# Mutating a minibinder against a Digitaria exilis helical protein

A tryptophan sits on a helix of the target site, with tyrosines and charged residues on the loops and strand around it. The target is the bifunctional inhibitor/plant lipid transfer protein/seed storage helical domain-containing protein of Digitaria exilis.

Target sequence: MMTTRGFLQVLVFGLVFTMFTIDQTWGEPDCYREKALVREHCMESITRKGDYVRPSEACCHMVDQSDMTCICRNITLEDEKEISVAKFLWVAINCEKPVESGTECGSKYLYDAFL

Starting 90-residue minibinder: NLVKAIDMMMEVFLVVLAKLKGKSPNVDKLQKNVFQIDDKLVDAIIKKKESGEDDDEEVEEEFEEALEEIMEEMMEVEKELEELVKEANQ

The two are predicted to dock like this:
């Protein structure tokens, strides 16, 4: 339903702040530090150079403390010259914190095609 | 689009490989193949983007040729993965 009046009454004044819910990730600006820390501690496992290496406990600790969806949205093609998104996602799975389906992660698109 | 299909197949392969972890000696081989294929896909994407030409016929043709090769490799991995799944579940 796309009526202009309904949109204004529901979305702009009262309900935007409570119900339309901030597509916030008020954390999106904050995840640059999380991205840097995950990169630092997980680089051995997510680098494009060489074979996959299992994530360390330090890497999984950082993954567990991080908004991996936010990090995914901030992976650039420049990052992908050094970091494999496929390995990054595999690390998340191996740390038992898989990235949520429907997330765009760098150049990749995560579908919930599996069951 | 073909890139999205490849990404979806890759996601399925990653999940299945995680489920098979430690159950077959060929899991590590397939995992390596999957990451190598992904490297080819990412390289093709970067090469196309850095060529800077949206309508360059040669760039687009090279990209499509790379995607076709990648799809063939993905289908081979899929066949091997299905075999491993059948063996692991028996």
């Amino acid at each position: 339903m796309m009526t202009t009046r309904g949109f204004l009454q529901v979305l702009v004044f009262g309900l935007v702040f409570t119900m339309f819910t901030i597509d916030q990730t008020w954390g999106e600006p904050d995840c640059y530090r999380e991205k840097a820390l995950v990169r630092e501690h997980c680089m051995e496992s997510i680098t494009r150079k060489g074979d996959y290496v299992r994530p360390s406990e330090a890497c999984c600790h950082m993954v567990d403390q991080s908004d991996m969806t936010c990090i995914c949205r901030n992976i650039t093609l420049e990052d992908e010259k050094e970091i494999s998104v496929a390995k990054f996602l595999w690390v998340a799975i191996n740390c038992e914190k898989p990235v949520e389906s429907g997330t765009e992660c760098g150049s990749k698109y995560l579908y919930d095609a599996f069951l | 689009n073909l890139v999205k299909a490849i990404d979806m197949m890759m996601e399925v392969f990653l999940v299945v490989l995680a489920k098979l972890k430690g159950k077959s000696p060929n899991v590590d081989k397939l995992q390596k193949n999957v990451f190598q294929i992904d490297d080819k896909l990412v390289d093709a994407i970067i090469k196309k983007k850095e060529s800077g030409e949206d309508d360059d016929e040669e760039v687009e043709e090279e990209f499509e040729e790379a995607l076709e090769e990648i799809m063939e490799e993905m289908m081979e991995v899929e066949k091997e993965l299905e075999e491993l799944v059948k063996e692991a579940n028996q």

All structures and binding outcomes here are computed, not measured. Each variant is built from and compared with the baseline, the best design so far. The binder meets the target through two helices, and residues belong to the binder unless marked as the target's.

## 1. V15L, K21E, D39E

According to the prediction, V15L, K21E and D39E make the binder no better or worse at holding the target. In a loop, Glu21 replaces a like-charge pairing with target Arg54 by a salt bridge. Glu39, however, loses the salt bridge and hydrogen bond to target Arg48, and Leu15 leaves target Phe114 for target Ser101. Gains and losses may cancel, and the baseline stays.

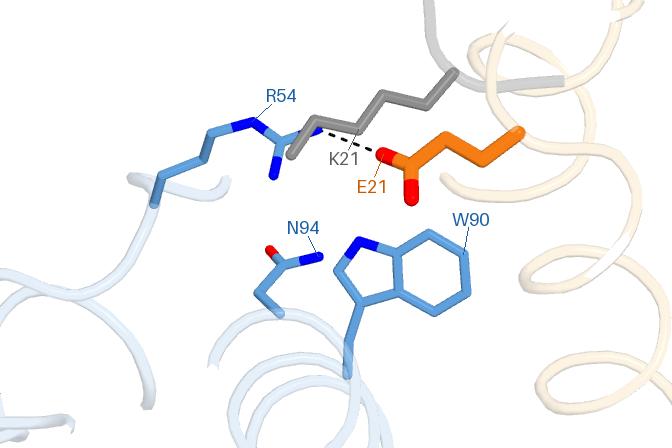
K21E beside target Arg54, Trp90 and Asn94, with the old side chain gray, the new one orange and target residues blue. These views use one predicted model apiece and draw its polar contacts as dashes; a bond that most other predictions lack is treated as absent in the text.

## 2. K21E, D39N

What is modeled here is K21E with D39N, and it appears to enhance binding. Glu21 again pairs with target Arg54, while Asn39 on helix 2 gives up a salt bridge but rests against target Arg48 and hydrogen-bonds to its backbone. Relieving repulsion while keeping that contact plausibly helps, though neither mutation is isolated. Both enter the baseline.

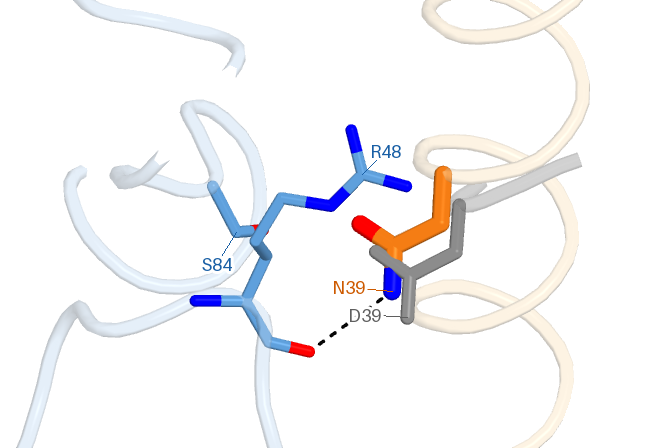
D39N with target Arg48 and Ser84.

## 3. N1L, F35Y, D54R

Applied to this binder, N1L, F35Y and D54R are predicted to be neutral for binding. Leu1 drops a hydrogen bond to target Asp112. Tyr35 stays against target Tyr52, Ala86 and Lys87 but leaves target Trp90, and loop position 54 makes no lasting contact either way. New helix 1 contacts with target Tyr111 may compensate. The baseline stands.

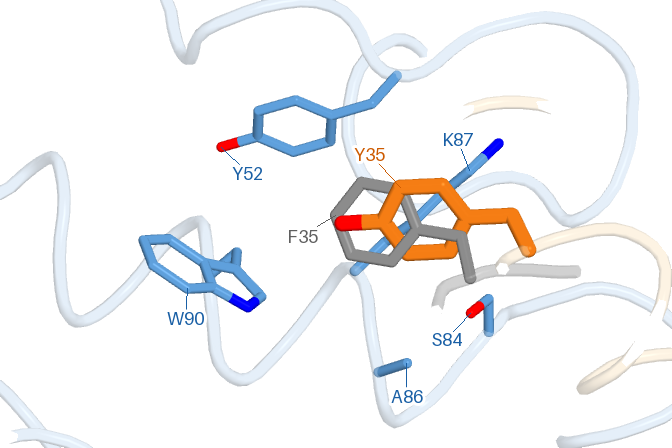
F35Y among target Tyr52, Ala86, Lys87 and Trp90.

## 4. N1K, E11L, E50D

According to the prediction, N1K, E11L and E50D make the binder worse at holding the target. Lys1 loses target Asp112, and Leu11 trades a hydrogen bond to target Tyr109 for contact with target Leu110. Asp50 seems too short to keep the salt bridge to target Lys81. Any of these losses could matter, and nothing is kept.

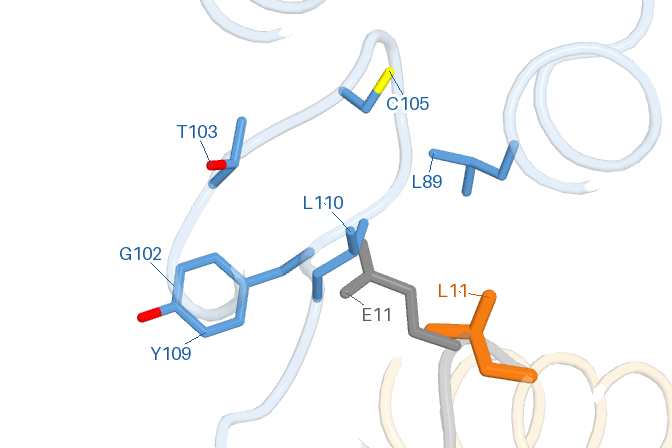
E11L near target Leu89, Tyr109 and Leu110.

## 5. I46W, K48Y, E50D

Modeled together, I46W, K48Y and E50D appear to impair binding. On helix 2, Trp46 keeps target Leu77 but exchanges target Lys81 for target Glu80 and Ser107. Tyr48 loses a hydrogen bond to target Tyr111, and Asp50 again loses the salt bridge. Added bulk and lost polar contacts are both suspects. The baseline stays.

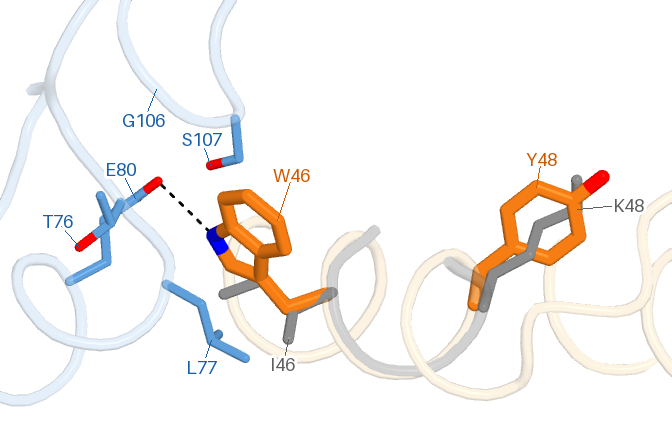
I46W and K48Y near target Leu77, Glu80 and Ser107, with the old binder laid onto the new pose.

## 6. L17K

On its own, L17K is predicted to be detrimental to binding. Leu17 on helix 1 lies against target Trp90, and lysine still reaches that ring. A charged side chain probably suits this hydrophobic contact less well, and nearby Leu14 also loses target Ala86. Leucine stays.

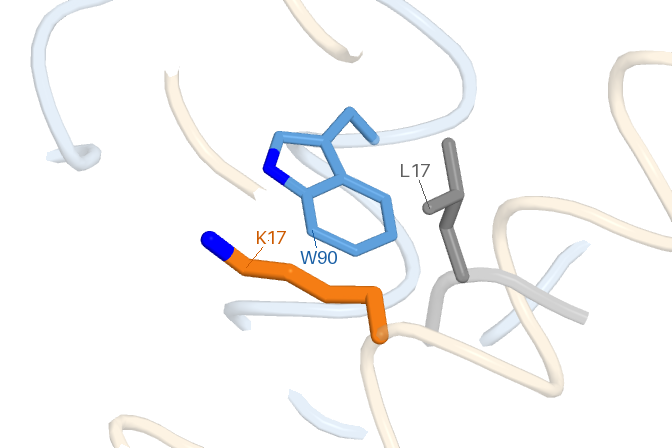
L17K against target Trp90.

## 7. F35K

According to the prediction, F35K makes the binder far worse at holding the target. Phe35 on helix 2 nestles among target Tyr52, Ala86, Lys87 and Trp90, and with lysine there the binder cannot be placed reliably. A flexible, charged chain is presumably a poor substitute for a ring in this partly aromatic pocket. Phenylalanine stays.

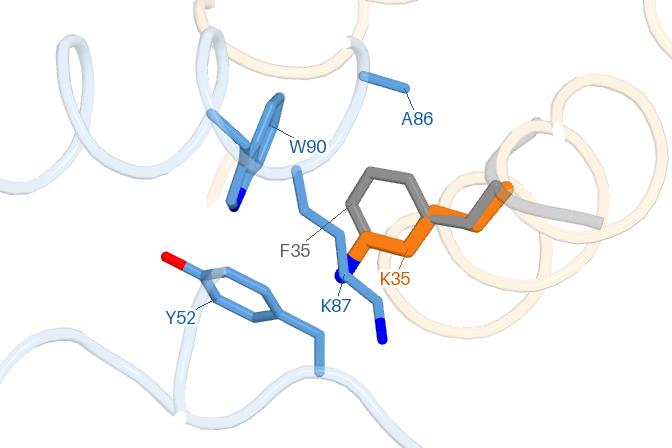
F35K laid onto the earlier pose, among target Tyr52, Ala86, Lys87 and Trp90.

## 8. I46Y

What is modeled in this case is I46Y, and it appears to impair binding. Like tryptophan, tyrosine leaves target Lys81 for target Glu80 and Ser107, and the binder shifts. Even a new hydrogen bond to target Glu80 does not offset the change, suggesting that large rings fit poorly here. The baseline is unchanged.

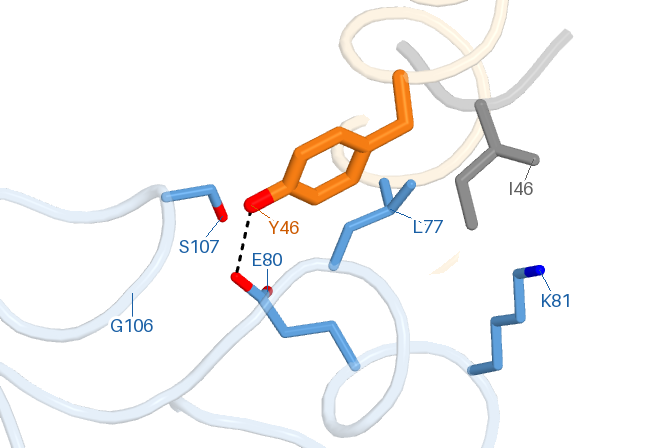
I46Y with target Leu77, Glu80, Lys81 and Ser107.

## 9. L17K, K48E

Applied together, L17K and K48E are predicted to be detrimental to binding. Lys17 still touches target Trp90 but brings its positive charge near target Arg54, while Glu48 loses the hydrogen bond to target Tyr111. L17K alone is already unfavorable, so the share of K48E is unclear. Neither is kept.

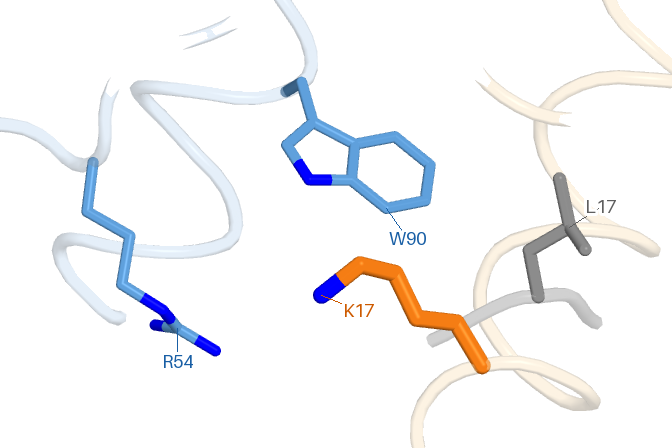
L17K near target Arg54 and Trp90, with the old binder laid onto the new pose.

## 10. K32N

According to the prediction, K32N makes the binder better at holding the target. Lys32 on helix 2 only grazes target Asp51, whereas the shorter asparagine settles against it and hydrogen-bonds to the backbone of target Tyr52. The binder shifts, bringing Met8 and Glu11 onto target Tyr111. The amide's backbone bond is a likely contributor, and K32N joins the baseline.

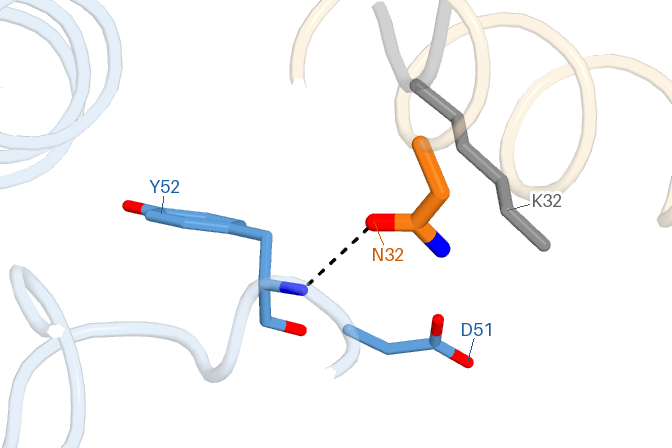
K32N beside target Asp51 and Tyr52.

## 11. L14V, V15W

Modeled as a pair, L14V and V15W appear to impair binding severely. Val14 still meets target Trp90, but Trp15 loses valine's contact with target Phe114 and finds no stable replacement. Position 14 may now be too small, or position 15 too large. Both mutations are dropped.

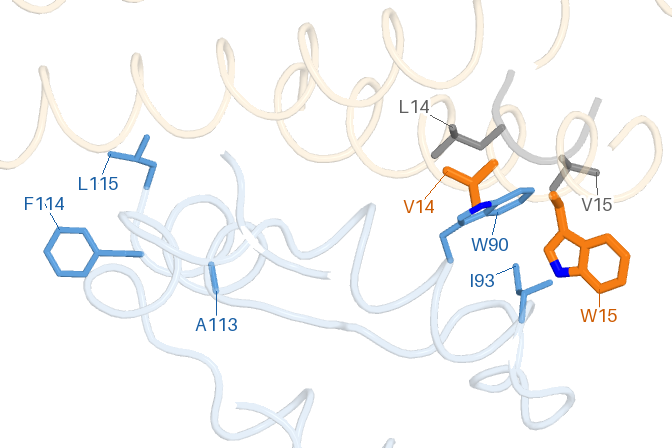
L14V and V15W near target Trp90, Ile93 and Phe114.

## 12. D7N, L41D, D43Y

Applied to this binder, D7N, L41D and D43Y are predicted to be highly detrimental to binding. In the baseline, Asp7 and Asp43 form salt bridges with target Lys108 and Arg48 respectively, and Leu41 brushes that lysine. No trustworthy placement emerges for the variant, so blaming the lost charge pairs is only an inference. The baseline stays.

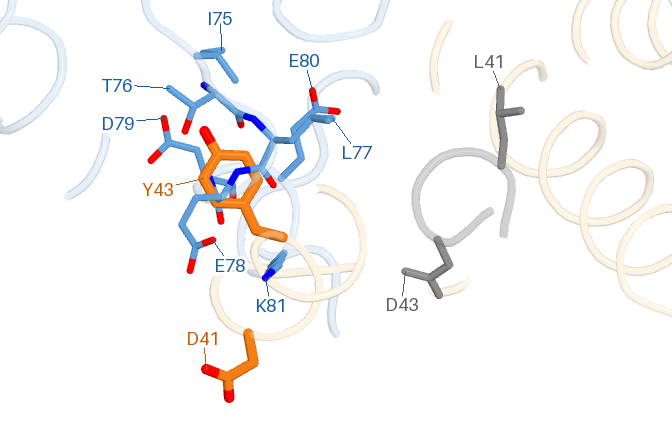
D43Y and L41D laid onto the earlier pose, with target Ile75 through Lys81.

## 13. D7L

According to the prediction, D7L makes the binder worse at holding the target. Leu7 on helix 1 lies along target strand residues Lys108 and Tyr109 but cannot form aspartate's salt bridge, and Met8 and Glu11 lose target Tyr111. The charge pair probably helps position this end of the helix. Aspartate stays.

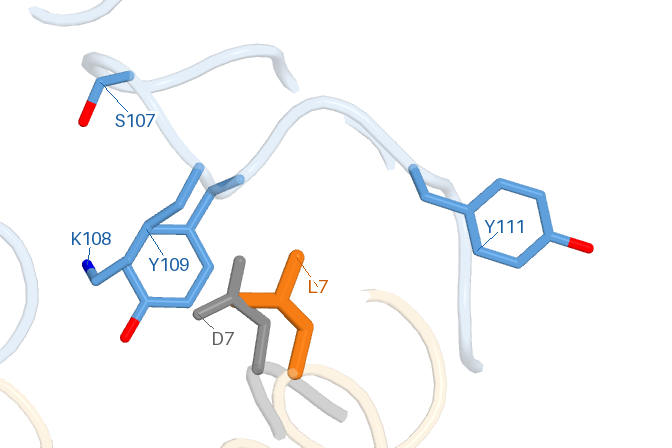
D7L beside target Lys108, Tyr109 and Tyr111.

## 14. K19V, F35Y, D38I

What is modeled here is K19V with F35Y and D38I, and it appears to impair binding greatly. The binder adopts a different pose, with Tyr35 out of the pocket and Ile38 lacking aspartate's salt bridge to target Lys108. Position 19 has no lasting contact before or after. F35Y also occurs in a neutral variant, so it may not be the cause by itself. None is kept.

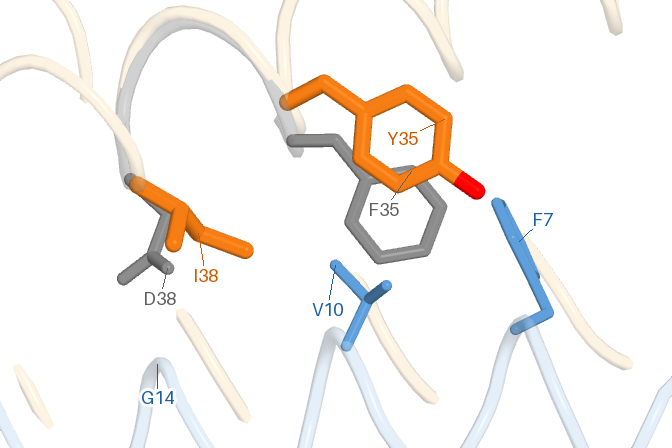
F35Y and D38I with target Phe7, Val10 and Gly14, the old binder laid onto the new pose.

## 15. V12I, Q31D

Together, V12I and Q31D are predicted to be strongly detrimental to binding. Ile12 loses a faint contact with target Ala113, and Glu11 leaves target Tyr111. Yet Asp31 hydrogen-bonds to target Trp90, which glutamine only skims, and Asp28 gains a salt bridge to target Arg54. The contacts do not explain so large a drop. The baseline stands.

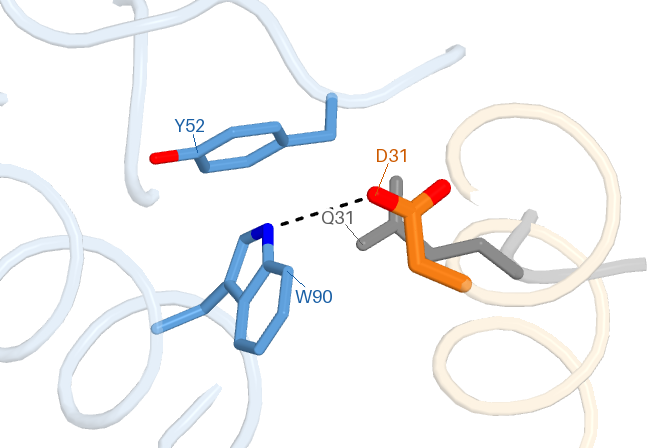
Q31D beside target Tyr52 and Trp90.

## 16. V12Q, K19Q

According to the prediction, V12Q and K19Q leave the binder about as good at holding the target. Position 12 swaps a glancing contact with target Ala113 for one with target Phe114, and position 19 remains free. Both seem peripheral in this pose, and the baseline stays.

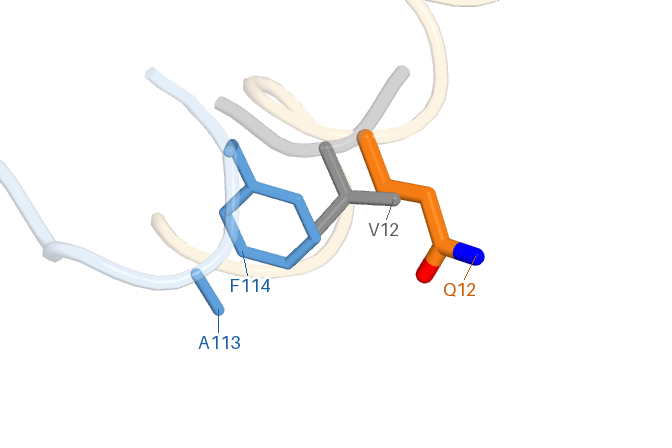
V12Q near target Ala113 and Phe114.

## 17. V12Q, L14F, D38S

Modeled together, V12Q, L14F and D38S appear to enhance binding. Phe14 keeps target Trp90 and also reaches target Ala86, while Gln12 settles against target Ala113. Ser38 gives up the salt bridge to target Lys108. Better filling beside the tryptophan is a plausible reason, though L14F is not isolated. All three enter the baseline.

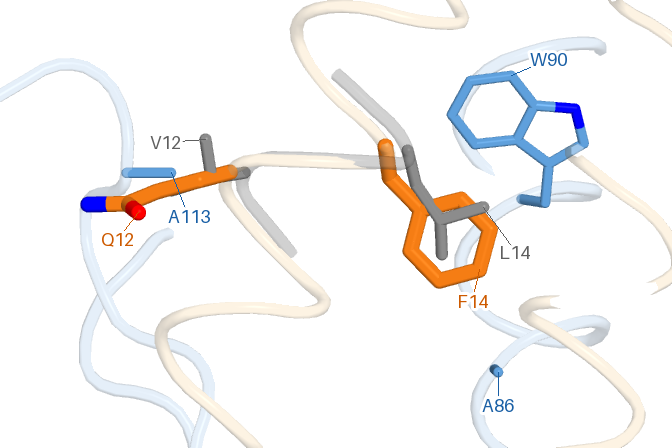
L14F and V12Q with target Ala86, Trp90 and Ala113.

## 18. E11A, Q31L, I46V

Applied to this binder, E11A, Q31L and I46V are predicted to be beneficial for binding. Ala11 keeps touching target Tyr111 but loses the bond to its backbone and the contact with target Leu110. Leu31 offers target Trp90 a nonpolar partner in place of an amide, and Val46 keeps target Leu77 while releasing target Lys81.

Elsewhere, Leu17 regains target Trp90, Asp7 hydrogen-bonds to the backbone of target Tyr109, and Glu21 to target Asn94. More hydrophobic cover for the tryptophan may explain the gain, but credit cannot be divided. All three are kept.

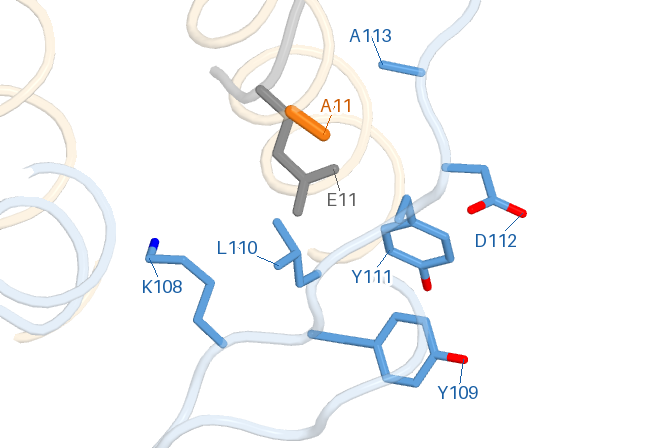
E11A beside target Lys108 through Ala113.

## The final design

Variant 18 is the overall best, with far better predicted binding than the start and a confidently modeled interface. It carries E11A, V12Q, L14F, K21E, Q31L, K32N, D38S, D39N and I46V.

Final sequence: NLVKAIDMMMAQFFVVLAKLEGKSPNVDKLLNNVFQISNKLVDAIVKKKESGEDDDEEVEEEFEEALEEIMEEMMEVEKELEELVKEANQ

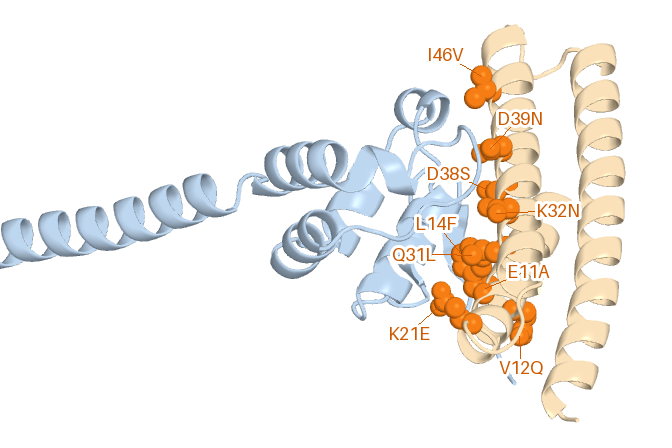
The final complex, target pale blue and binder pale orange, with side chains that differ from the start as orange spheres.

## What this target wants

The predictions favor a nonpolar cluster around target Trp90, made of Phe14, Leu17, Ala18, Leu31 and Phe35. Single mutations support leucine at 17 and phenylalanine at 35 over lysine, while the choices at 14 and 31 rest on combined changes. On the flanks, helix 1 covers target Tyr111, and aliphatic Ile45 and Val46 meet target Leu77.

Around that cluster, they favor acids facing the target's bases: Asp7 with target Lys108, Glu21 with target Arg54, Asp43 with target Arg48 and Glu50 with target Lys81. Of these, only Asp7 is tested alone. Short amides at 32 and 39 suit the loop backbone at target Tyr52 and Arg48.

The predictions disfavor lysine at 17 or 35, large aromatics at 46 and leucine in place of Asp7. With less certainty, because other mutations accompany them, they also argue against aspartate at 31 or 50, valine at 14 and tryptophan at 15.